Mutations in a nanobody directed at a bacterial luciferase-like protein

The starting design is a 114-residue nanobody (VHH) with no reliably predicted position on its target, a bacterial luciferase-like domain-containing protein. All structures and effects described here are computed, and none is measured in the laboratory.

Target sequence: MWVPVTGSKETIEWAGRHDIPITPGLLPIRGVREDIIRYYARCLAAHGHRLTPDHLIIQASAYVADSKAQAVKEAGPYLLYFNRTLFSHGNITEADLQRDAGYLSAGSYDYMRPENLPFVSGARERYRDMTMADVEREAEHWPYGTADEVTERLIEAADHAGASTVLINLNRGAMPHEQFVEQLRRFGAKVLPALQAHTVTRVPLA

Starting design: QVQLVESGGGLVQAEGSLRLSCLVSGDTIERHMVGWYRQAPGKQREFVARISSEGDIRYADSVRGRFTISKDNSKKTLYLQMGSLQPEDTAVYYCRLLKGGLYWGQGTQVTVSS

Backbone model:
């Protein structure tokens, strides 16, 4: 059983108390993920548990094409659609960080380094107004590209996080069925074997 | 066709050193991820070290500070300098190339006696 973590300390504390693996963060923002993992490690230790690679599942949006430019061209519109329509409506606002809002409490993010809070509090507006130029800029660091480029980026991300599991999203939404099935075939044939052969042995942030 | 051939394995005493080589024939290793893995008897194959397509180097924690990975692109050869060897380093060592898929060598045996 895994617990999705958007970053609220209440969820991290619950998972740490119960020794339950987490998926840290909704986006692959390294600073935010680092802060979540550090806090989670403290919560585990406070209850007699030790952080291991099996505690962490990282998420990645991936797309395999003949080049990175082609991957962005083919997948970018669907990522833009997801960000502008789906993700922008569910994200925490700056006002939510300063007050109780449903399941949130004041100070739910007080464990985070201040430089990481803008990535949490500004997400709704950032994604609502996102352009293809923004997608292209972000995708430069994402596992979009040739099978080898995708494989390298995913191995690096798993090692950096110290995670033994990667949750791969090949379709952020609205992708035609046949395009998605082809992505499953490419990823399974050309990327997955290398990921399965790779071993992560420690969490470097713990 | 791309082939990888490891050499340099053997029997060595604890605290000793070995240098493994992996010759890649049939293609270049420049701008491709290359690395070393090992498999001890009765265990899963595990990561040892890699050089990314961009030249970045990573080590498994169990070997960091004792092993050094390097390559010579002109000789199409990947190296693993192993120092301060311990009995738990005993394994078959495999080199790996990522280029449009995975390529593995046949492996070279390293045995560290106490």
């Amino acid at each position: 059983m895994w617990v999705p973590v958007t970053g609220s300390k209440e969820t991290i504390e619950w998972a740490g108390r119960h020794d339950i693996p987490i998926t840290p963060g909704l986006l692959p923002i390294r600073g935010v993920r680092e802060d979540i993992i550090r806090y989670y490690a403290r919560c585990l230790a406070a209850h007699g548990h030790r952080l291991t690679p099996d505690h962490l599942i990282i998420q990645a949006s991936a797309y395999v094409a003949d080049s990175k430019a082609q991957a962005v061209k083919e997948a970018g519109p669907y990522l833009l659609y997801f960000n502008r329509t789906l993700f922008s409506h569910g994200n925490i606002t700056e006002a939510d960080l300063q007050r109780d809002a449903g399941y949130l409490s004041a100070g739910s993010y007080d464990y985070m380094r201040p430089e990481n809070l803008p990535f949490v509090s500004g997400a709704r507006e950032r994604y609502r107004d996102m352009t293809m130029a923004d997608v292209e800029r972000e995708a430069e660091h994402w596992p979009y590209g040739t099978a080898d480029e995708v494989t390298e980026r995913l191995i690096e991300a798993a090692d950096h996080a110290g995670a033994s599991t990667v949750l791969i999203n090949l379709n952020r939404g609205a992708m035609p069925h046949e395009q998605f099935v082809e992505q499953l075939r490419r990823f399974g044939a050309k990327v997955l074997p290398a990921l399965q052969a790779h071993t992560v042995t420690r969490v470097p942030l713990a | 066709q791309v082939q990888l051939v490891e050499s340099g394995g053997g029997l060595v005493q604890a605290e000793g050193s070995l240098r493994l080589s992996c010759l890649v024939s049939g293609d270049t290793i420049e701008r491709h991820m290359v690395g070393w893995y090992r498999q001890a008897p009765g265990k899963q194959r595990e990561f040892v070290a890699r050089i990314s397509s961009e030249g970045d180097i990573r080590y498994a924690d169990s070997v960091r500070g004792r092993f050094t990975i390097s390559k010579d692109n002109s000789k199409k050869t990947l190296y693993l300098q192993m120092g301060s060897l311990q009995p738990e380093d005993t394994a078959v060592y495999y080199c790996r190339l990522l280029k449009g898929g995975l390529y593995w060598g046949q492996g070279t045996q390293v045995t560290v006696s106490s």

Numbering runs sequentially along each chain. Residues belong to the binder unless marked as the target's. Each design is built from and compared with the baseline, the best design up to that point.

1. Should R to D at position 58 be adopted, the target is predicted to be held more weakly. This CDR2 mutation reverses a charge, but neither version settles into a dependable pose, so no contact explains the loss. R58 stays.

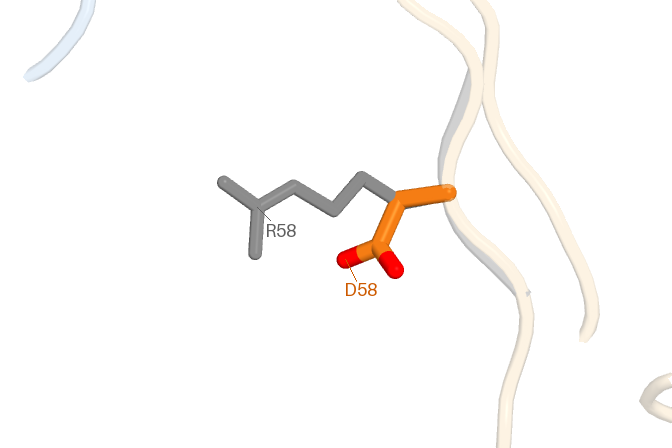
R to D at position 58, with the old binder overlaid on the new pose and no target residue near enough to draw; close-ups show old side chains in gray, new ones in orange and target residues in blue. Each close-up shows one of several predicted models, with close polar atoms joined by dashes; the text goes by what most predictions agree on, which may be fewer bonds.

2. The variant with G to Y at position 100 seems, in prediction, to bind less strongly than the baseline. A bulky ring replaces a flexible glycine in CDR3 and may restrict the loop, although the placement is uncertain both before and after. G100 stays.

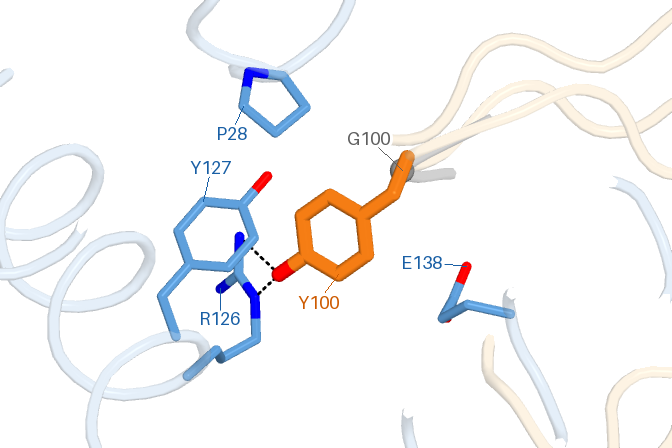
G to Y at position 100, with the old binder overlaid on the new pose, near target P28, R126, Y127 and E138.

3. Under L to F at position 98, the modelled interface becomes weaker. This CDR3 side chain remains hydrophobic but grows larger and more rigid. The binder still lacks a defined position, leaving the cause open, and L98 is retained.

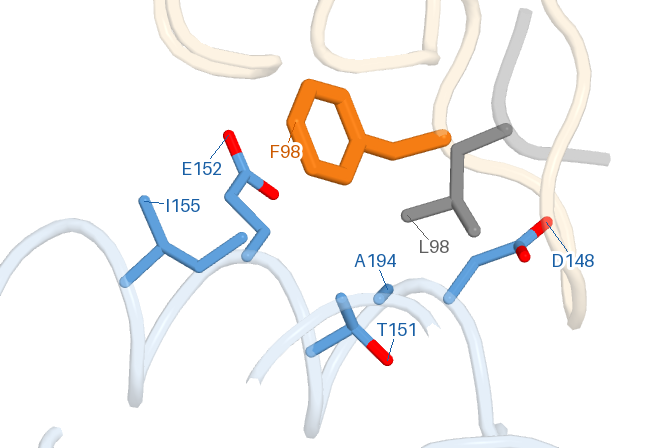
L to F at position 98, with target D148, T151, E152, I155 and A194.

4. With E to S at position 54, the target is expected to be held more tightly. S54, in CDR2, makes no lasting contact itself, but the binder now has a defined position against a helical surface that includes target D148, E152 and E156. Removing a negative charge plausibly eases the approach to these acidic residues. This design becomes the baseline.

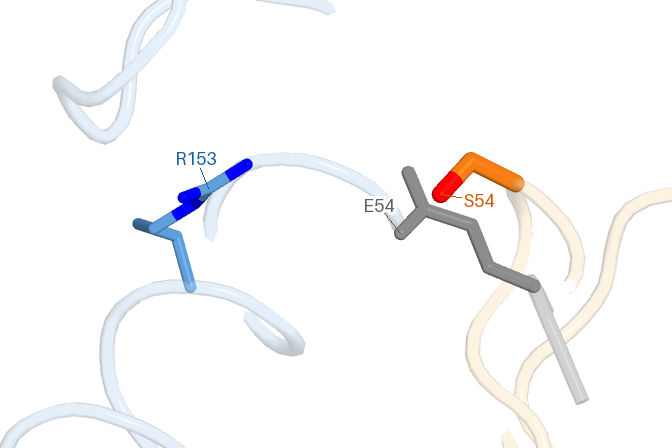
E to S at position 54, with target R153.

5. The variant with R to V at position 50 is predicted to bind far less strongly than the baseline. R50, in CDR2, forms a salt bridge with target E156. Valine is short and uncharged, so it cannot replace that bridge, which probably explains why the pose becomes uncertain. R50 stays.

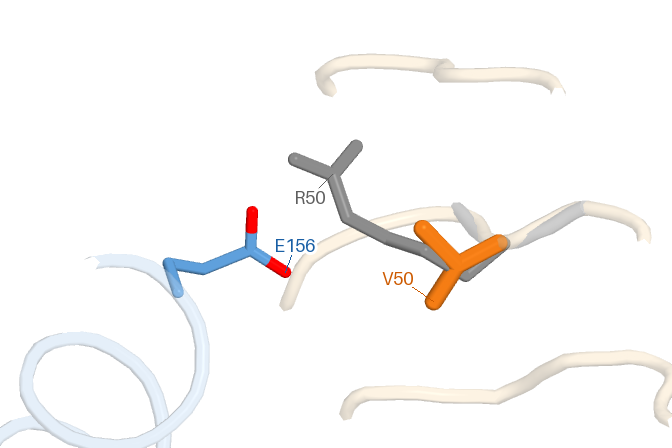
R to V at position 50, overlaid on the earlier design's pose, with target E156.

6. Under S to R at position 53, L to Y at 98 and G to E at 100, the computed interface becomes much weaker. In the baseline, S53 in CDR2 hydrogen-bonds to target E152, L98 rests against target T151 and E152, and G100 makes a backbone hydrogen bond to target D148. The variant has no reliable placement. A glutamate beside target D148 could be repelled, but the individual effects cannot be separated, and all are discarded.

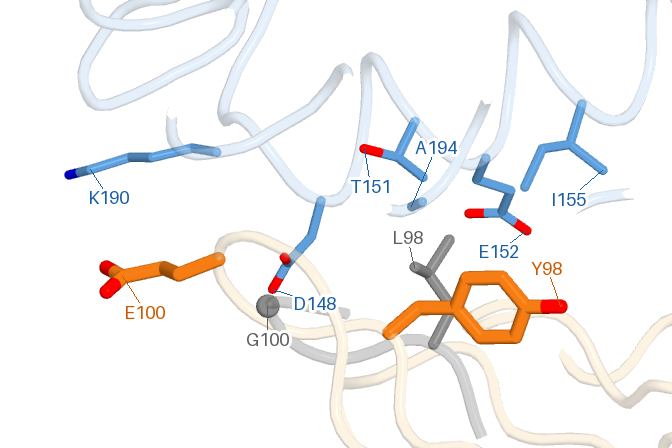
L to Y at position 98 and G to E at 100, with target D148, T151, E152, I155, K190 and A194.

7. Should R to K at position 31, S to E at 54 and L to P at 102 be adopted, the predicted hold on the target is weaker. Neither R31 in CDR1 nor S54 has a stable partner, whereas L102 in CDR3 lies against target A194, A197 and H198. The pose becomes unclear. The restored acid at 54 and a backbone-constraining proline are both plausible causes. The baseline stands.

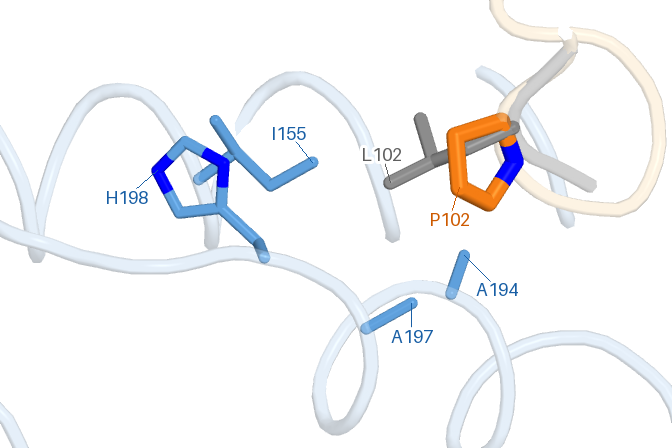
L to P at position 102, overlaid on the earlier design's pose, with target I155, A194, A197 and H198.

8. The variant with R to M at position 50 appears in the model to bind far less strongly than the baseline. Methionine is long and flexible but cannot form the salt bridge to target E156, and the binder loses its defined position. Length without charge seems insufficient, and R50 stays.

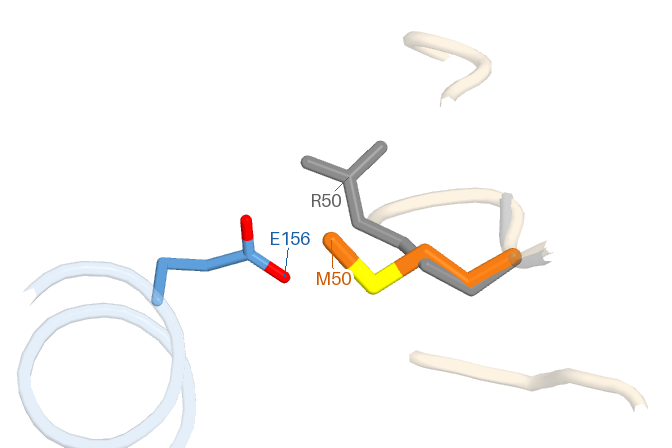
R to M at position 50, overlaid on the earlier design's pose, with target E156.

9. Under R to K at position 50, the predicted interface becomes weaker. Lysine keeps the positive charge but only grazes target E156 where arginine forms a salt bridge. The loss is smaller than with valine or methionine, suggesting that charge helps and that arginine's reach and broad guanidinium group add to it. R50 is kept.

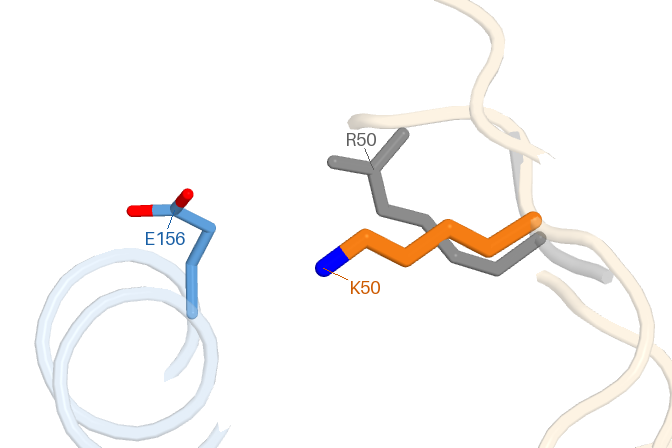
R to K at position 50, with target E156.

10. With H to R at position 32, M to F at 33 and L to F at 102, the target is expected to be held more tightly. In CDR1, H32 brushes target D148, while R32 has no persistent partner. M33 lies against target E152, and F33 extends this contact to target I155 and E156. F102 keeps the leucine's contact with target A194 and trades target A197 and H198 for I155. L98 also gains contact with target D148. The rings may cover the hydrophobic patch around target I155 better, but no mutation can be credited alone. All three enter the baseline.

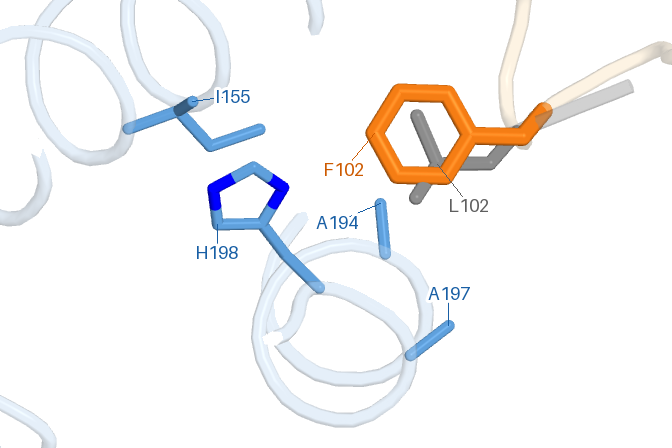
L to F at position 102, with target I155, A194, A197 and H198.

11. The variant with S to R at position 52, L to N at 98 and F to M at 102 is predicted to bind far less strongly than the baseline. S52, in CDR2, lightly touches target E152, L98 lies against target D148 and T151, and F102 covers target I155 and A194. No dependable pose remains. Crowding at 52 or poorer hydrophobic packing in CDR3 could be responsible, and none of the mutations is kept.

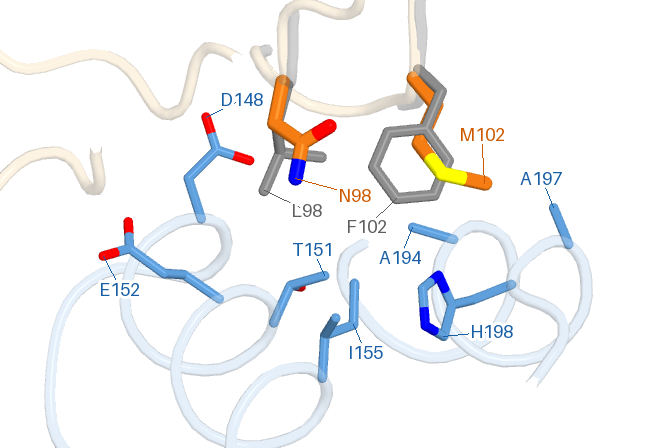
F to M at position 102 and L to N at 98, overlaid on the earlier design's pose, with target residues including D148, T151, I155 and A194.

12. Under F to M at position 33, G to D at 100 and F to D at 102, the modelled interface becomes much weaker. Both rings that meet target I155 are removed, and an acid replaces the glycine bonded to target D148. The placement becomes unreliable, probably through some combination of lost packing and charge repulsion. The baseline is unchanged.

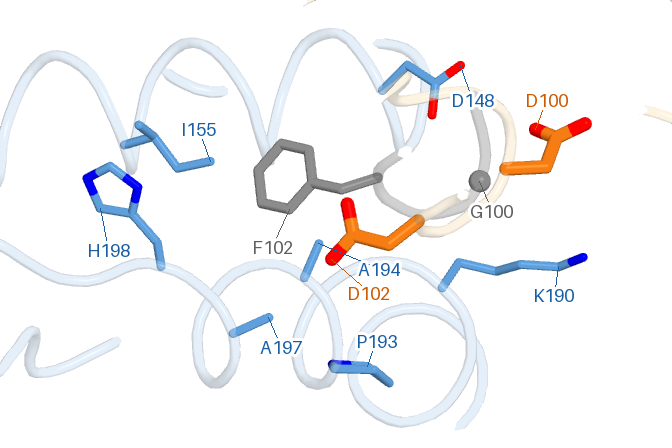
F to D at position 102 and G to D at 100, with target residues including D148, I155, K190 and A194.

13. Should R to G at position 50, S to L at 53 and R to Y at 58 be adopted, the target is predicted to be held far more weakly. In this baseline, R50 forms salt bridges with target E156 and D159, S53 hydrogen-bonds to target E152, and R58 just reaches target E156. The variant cannot be placed with confidence. Losing R50 could suffice, judging from the single mutations there, so little is learned about the other positions. All are discarded.

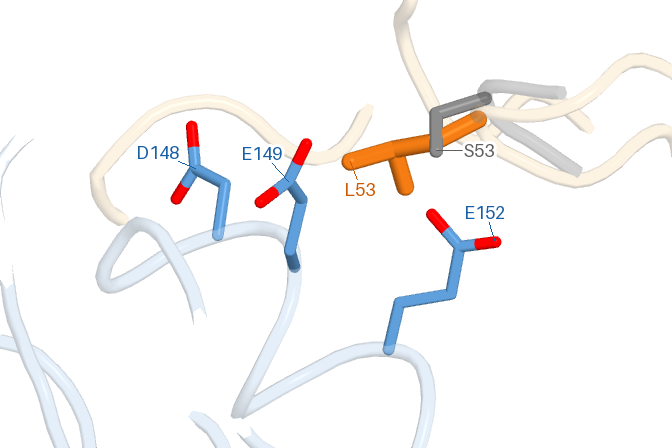
S to L at position 53, overlaid on the earlier design's pose, with target D148, E149 and E152.

14. The variant with S to F at position 53 seems, by computation, to bind far less strongly than the baseline. F53 preserves the backbone hydrogen bond to target E152 and lies against target E149 and E152, but the serine's other hydrogen bond to that glutamate disappears. A nonpolar ring among carboxylates is apparently a poor substitute for a small hydroxyl. S53 stays.

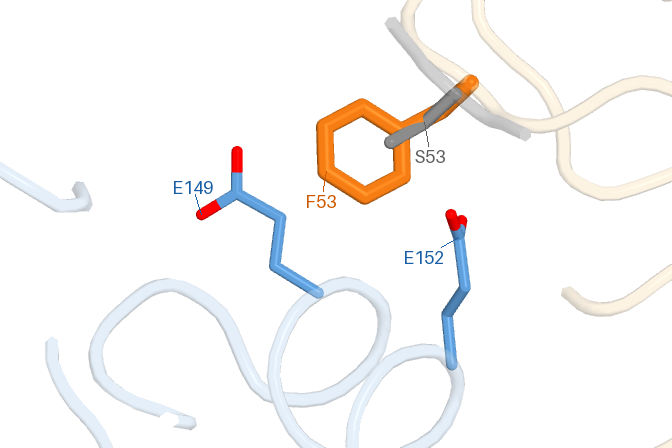
S to F at position 53, with target E149 and E152.

15. Under D to K at position 56, the predicted interface becomes stronger. Neither side chain at this CDR2 position makes a sustained contact, but framework residue D61 gains a salt bridge with target R202. The benefit is presumably indirect, perhaps because a more positive CDR2 suits the acidic surface. K56 joins the baseline.

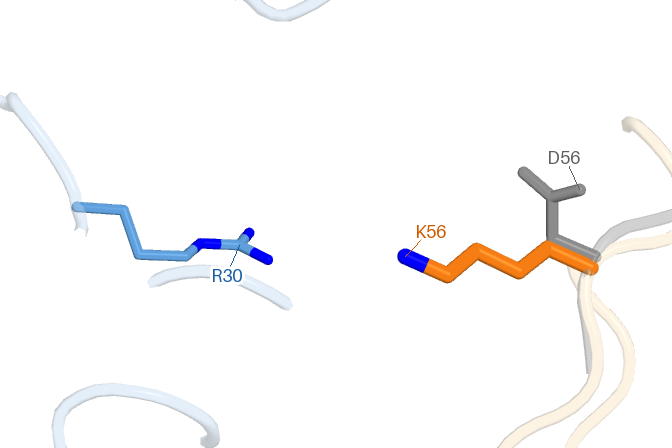
D to K at position 56, with target R30.

16. With R to Q at position 96, the target is expected to be held more tightly. R96, in CDR3, hydrogen-bonds to target H198, whereas Q96 has no regular partner. Framework residues Y37 and F47 now close against that histidine, and Y37 hydrogen-bonds to it. The shorter, neutral side chain may make room for these aromatic contacts. Q96 is carried forward.

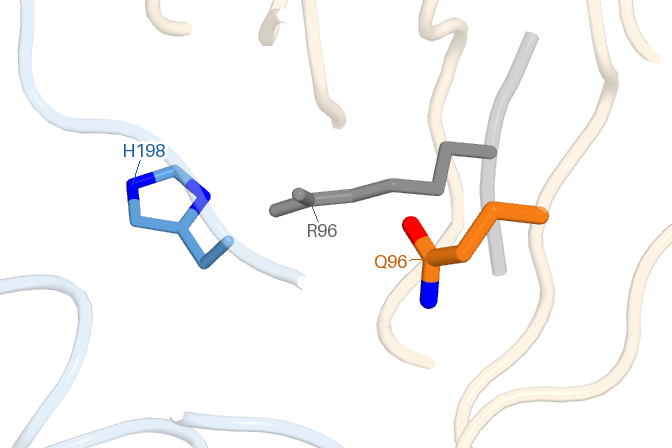
R to Q at position 96, with target H198.

17. The variant with F to N at position 33, R to F at 50 and F to W at 102 is predicted to bind far less strongly than the baseline. It gives up the ring against target E152 and I155 and the salt bridges to target E156 and D159, while enlarging the ring that meets target I155, A194 and A197. The pose is no longer defined. Because R50 is lost too, tryptophan's own effect is unknown. The baseline stands.

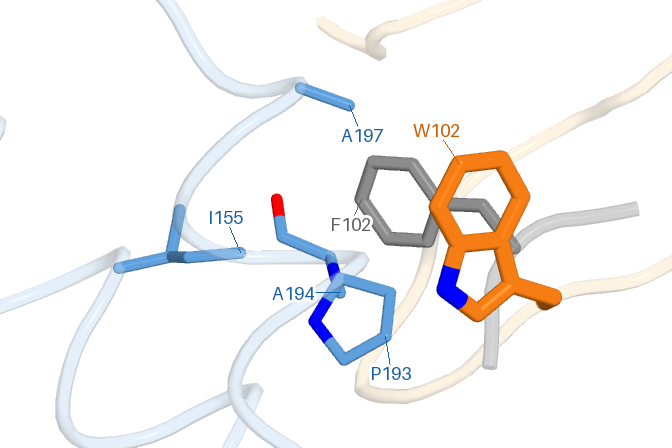
F to W at position 102, with target I155, P193, A194 and A197.

18. Under S to R at position 53, L to F at 98 and F to V at 102, the computed interface becomes much weaker. The mutations replace the hydroxyl at target E152, add bulk against target D148 and T151, and shrink the side chain covering target I155, A194 and A197. The binder has no settled position. Each mutation could plausibly spoil the fit, and none is retained.

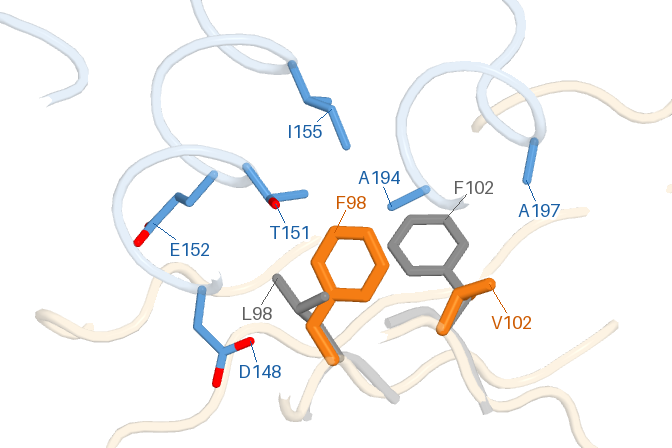
L to F at position 98 and F to V at 102, with target D148, T151, E152, I155, A194 and A197.

The best design overall is design 16, which carries H to R at position 32, M to F at 33, E to S at 54, D to K at 56, R to Q at 96 and L to F at 102. Its interface is confidently modelled, and its predicted binding is far stronger than that of the starting design.

Final design: QVQLVESGGGLVQAEGSLRLSCLVSGDTIERRFVGWYRQAPGKQREFVARISSSGKIRYADSVRGRFTISKDNSKKTLYLQMGSLQPEDTAVYYCQLLKGGFYWGQGTQVTVSS

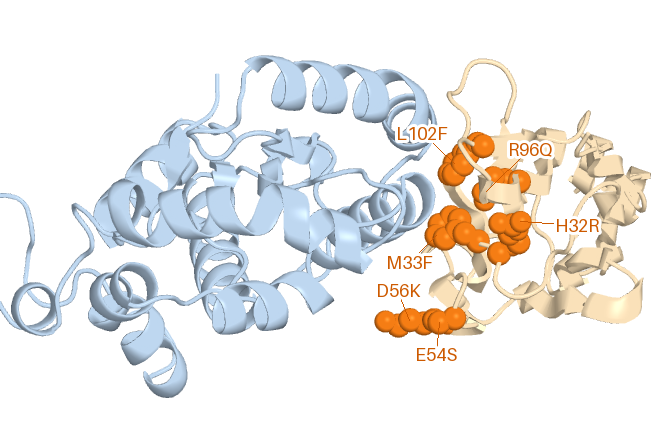
The whole final complex, with the target in pale blue, the binder in pale orange and side chains that differ from the start as orange spheres.

The predictions favor a binder that meets the target's acidic helical face with positive and small polar side chains. The clearest preferences are arginine at 50, bridging target E156 and D159, and serine at 53, hydrogen-bonded to target E152. R58 adds a salt bridge to target E156, although it sits close to the like charge of target R202. In CDR3, L98 against target D148 and T151 and the backbone bond from G100 to target D148 are best left in place.

Beside these, the predictions favor phenylalanines at 33 and 102 around target I155, with F102 also covering target A194 and A197, though their benefit is seen only in combination with R32. The framework completes the interface: Y37 and F47 meet target H198, F47 makes a backbone hydrogen bond to target T199, and D61 pairs with target R202. Glutamine at 96 appears to accommodate this better than arginine.

The predictions disfavor acids at 54, 56 and 58, even where the position makes no direct contact. They also argue against replacing R50, even with lysine, and against larger side chains at 53, 98 and 100.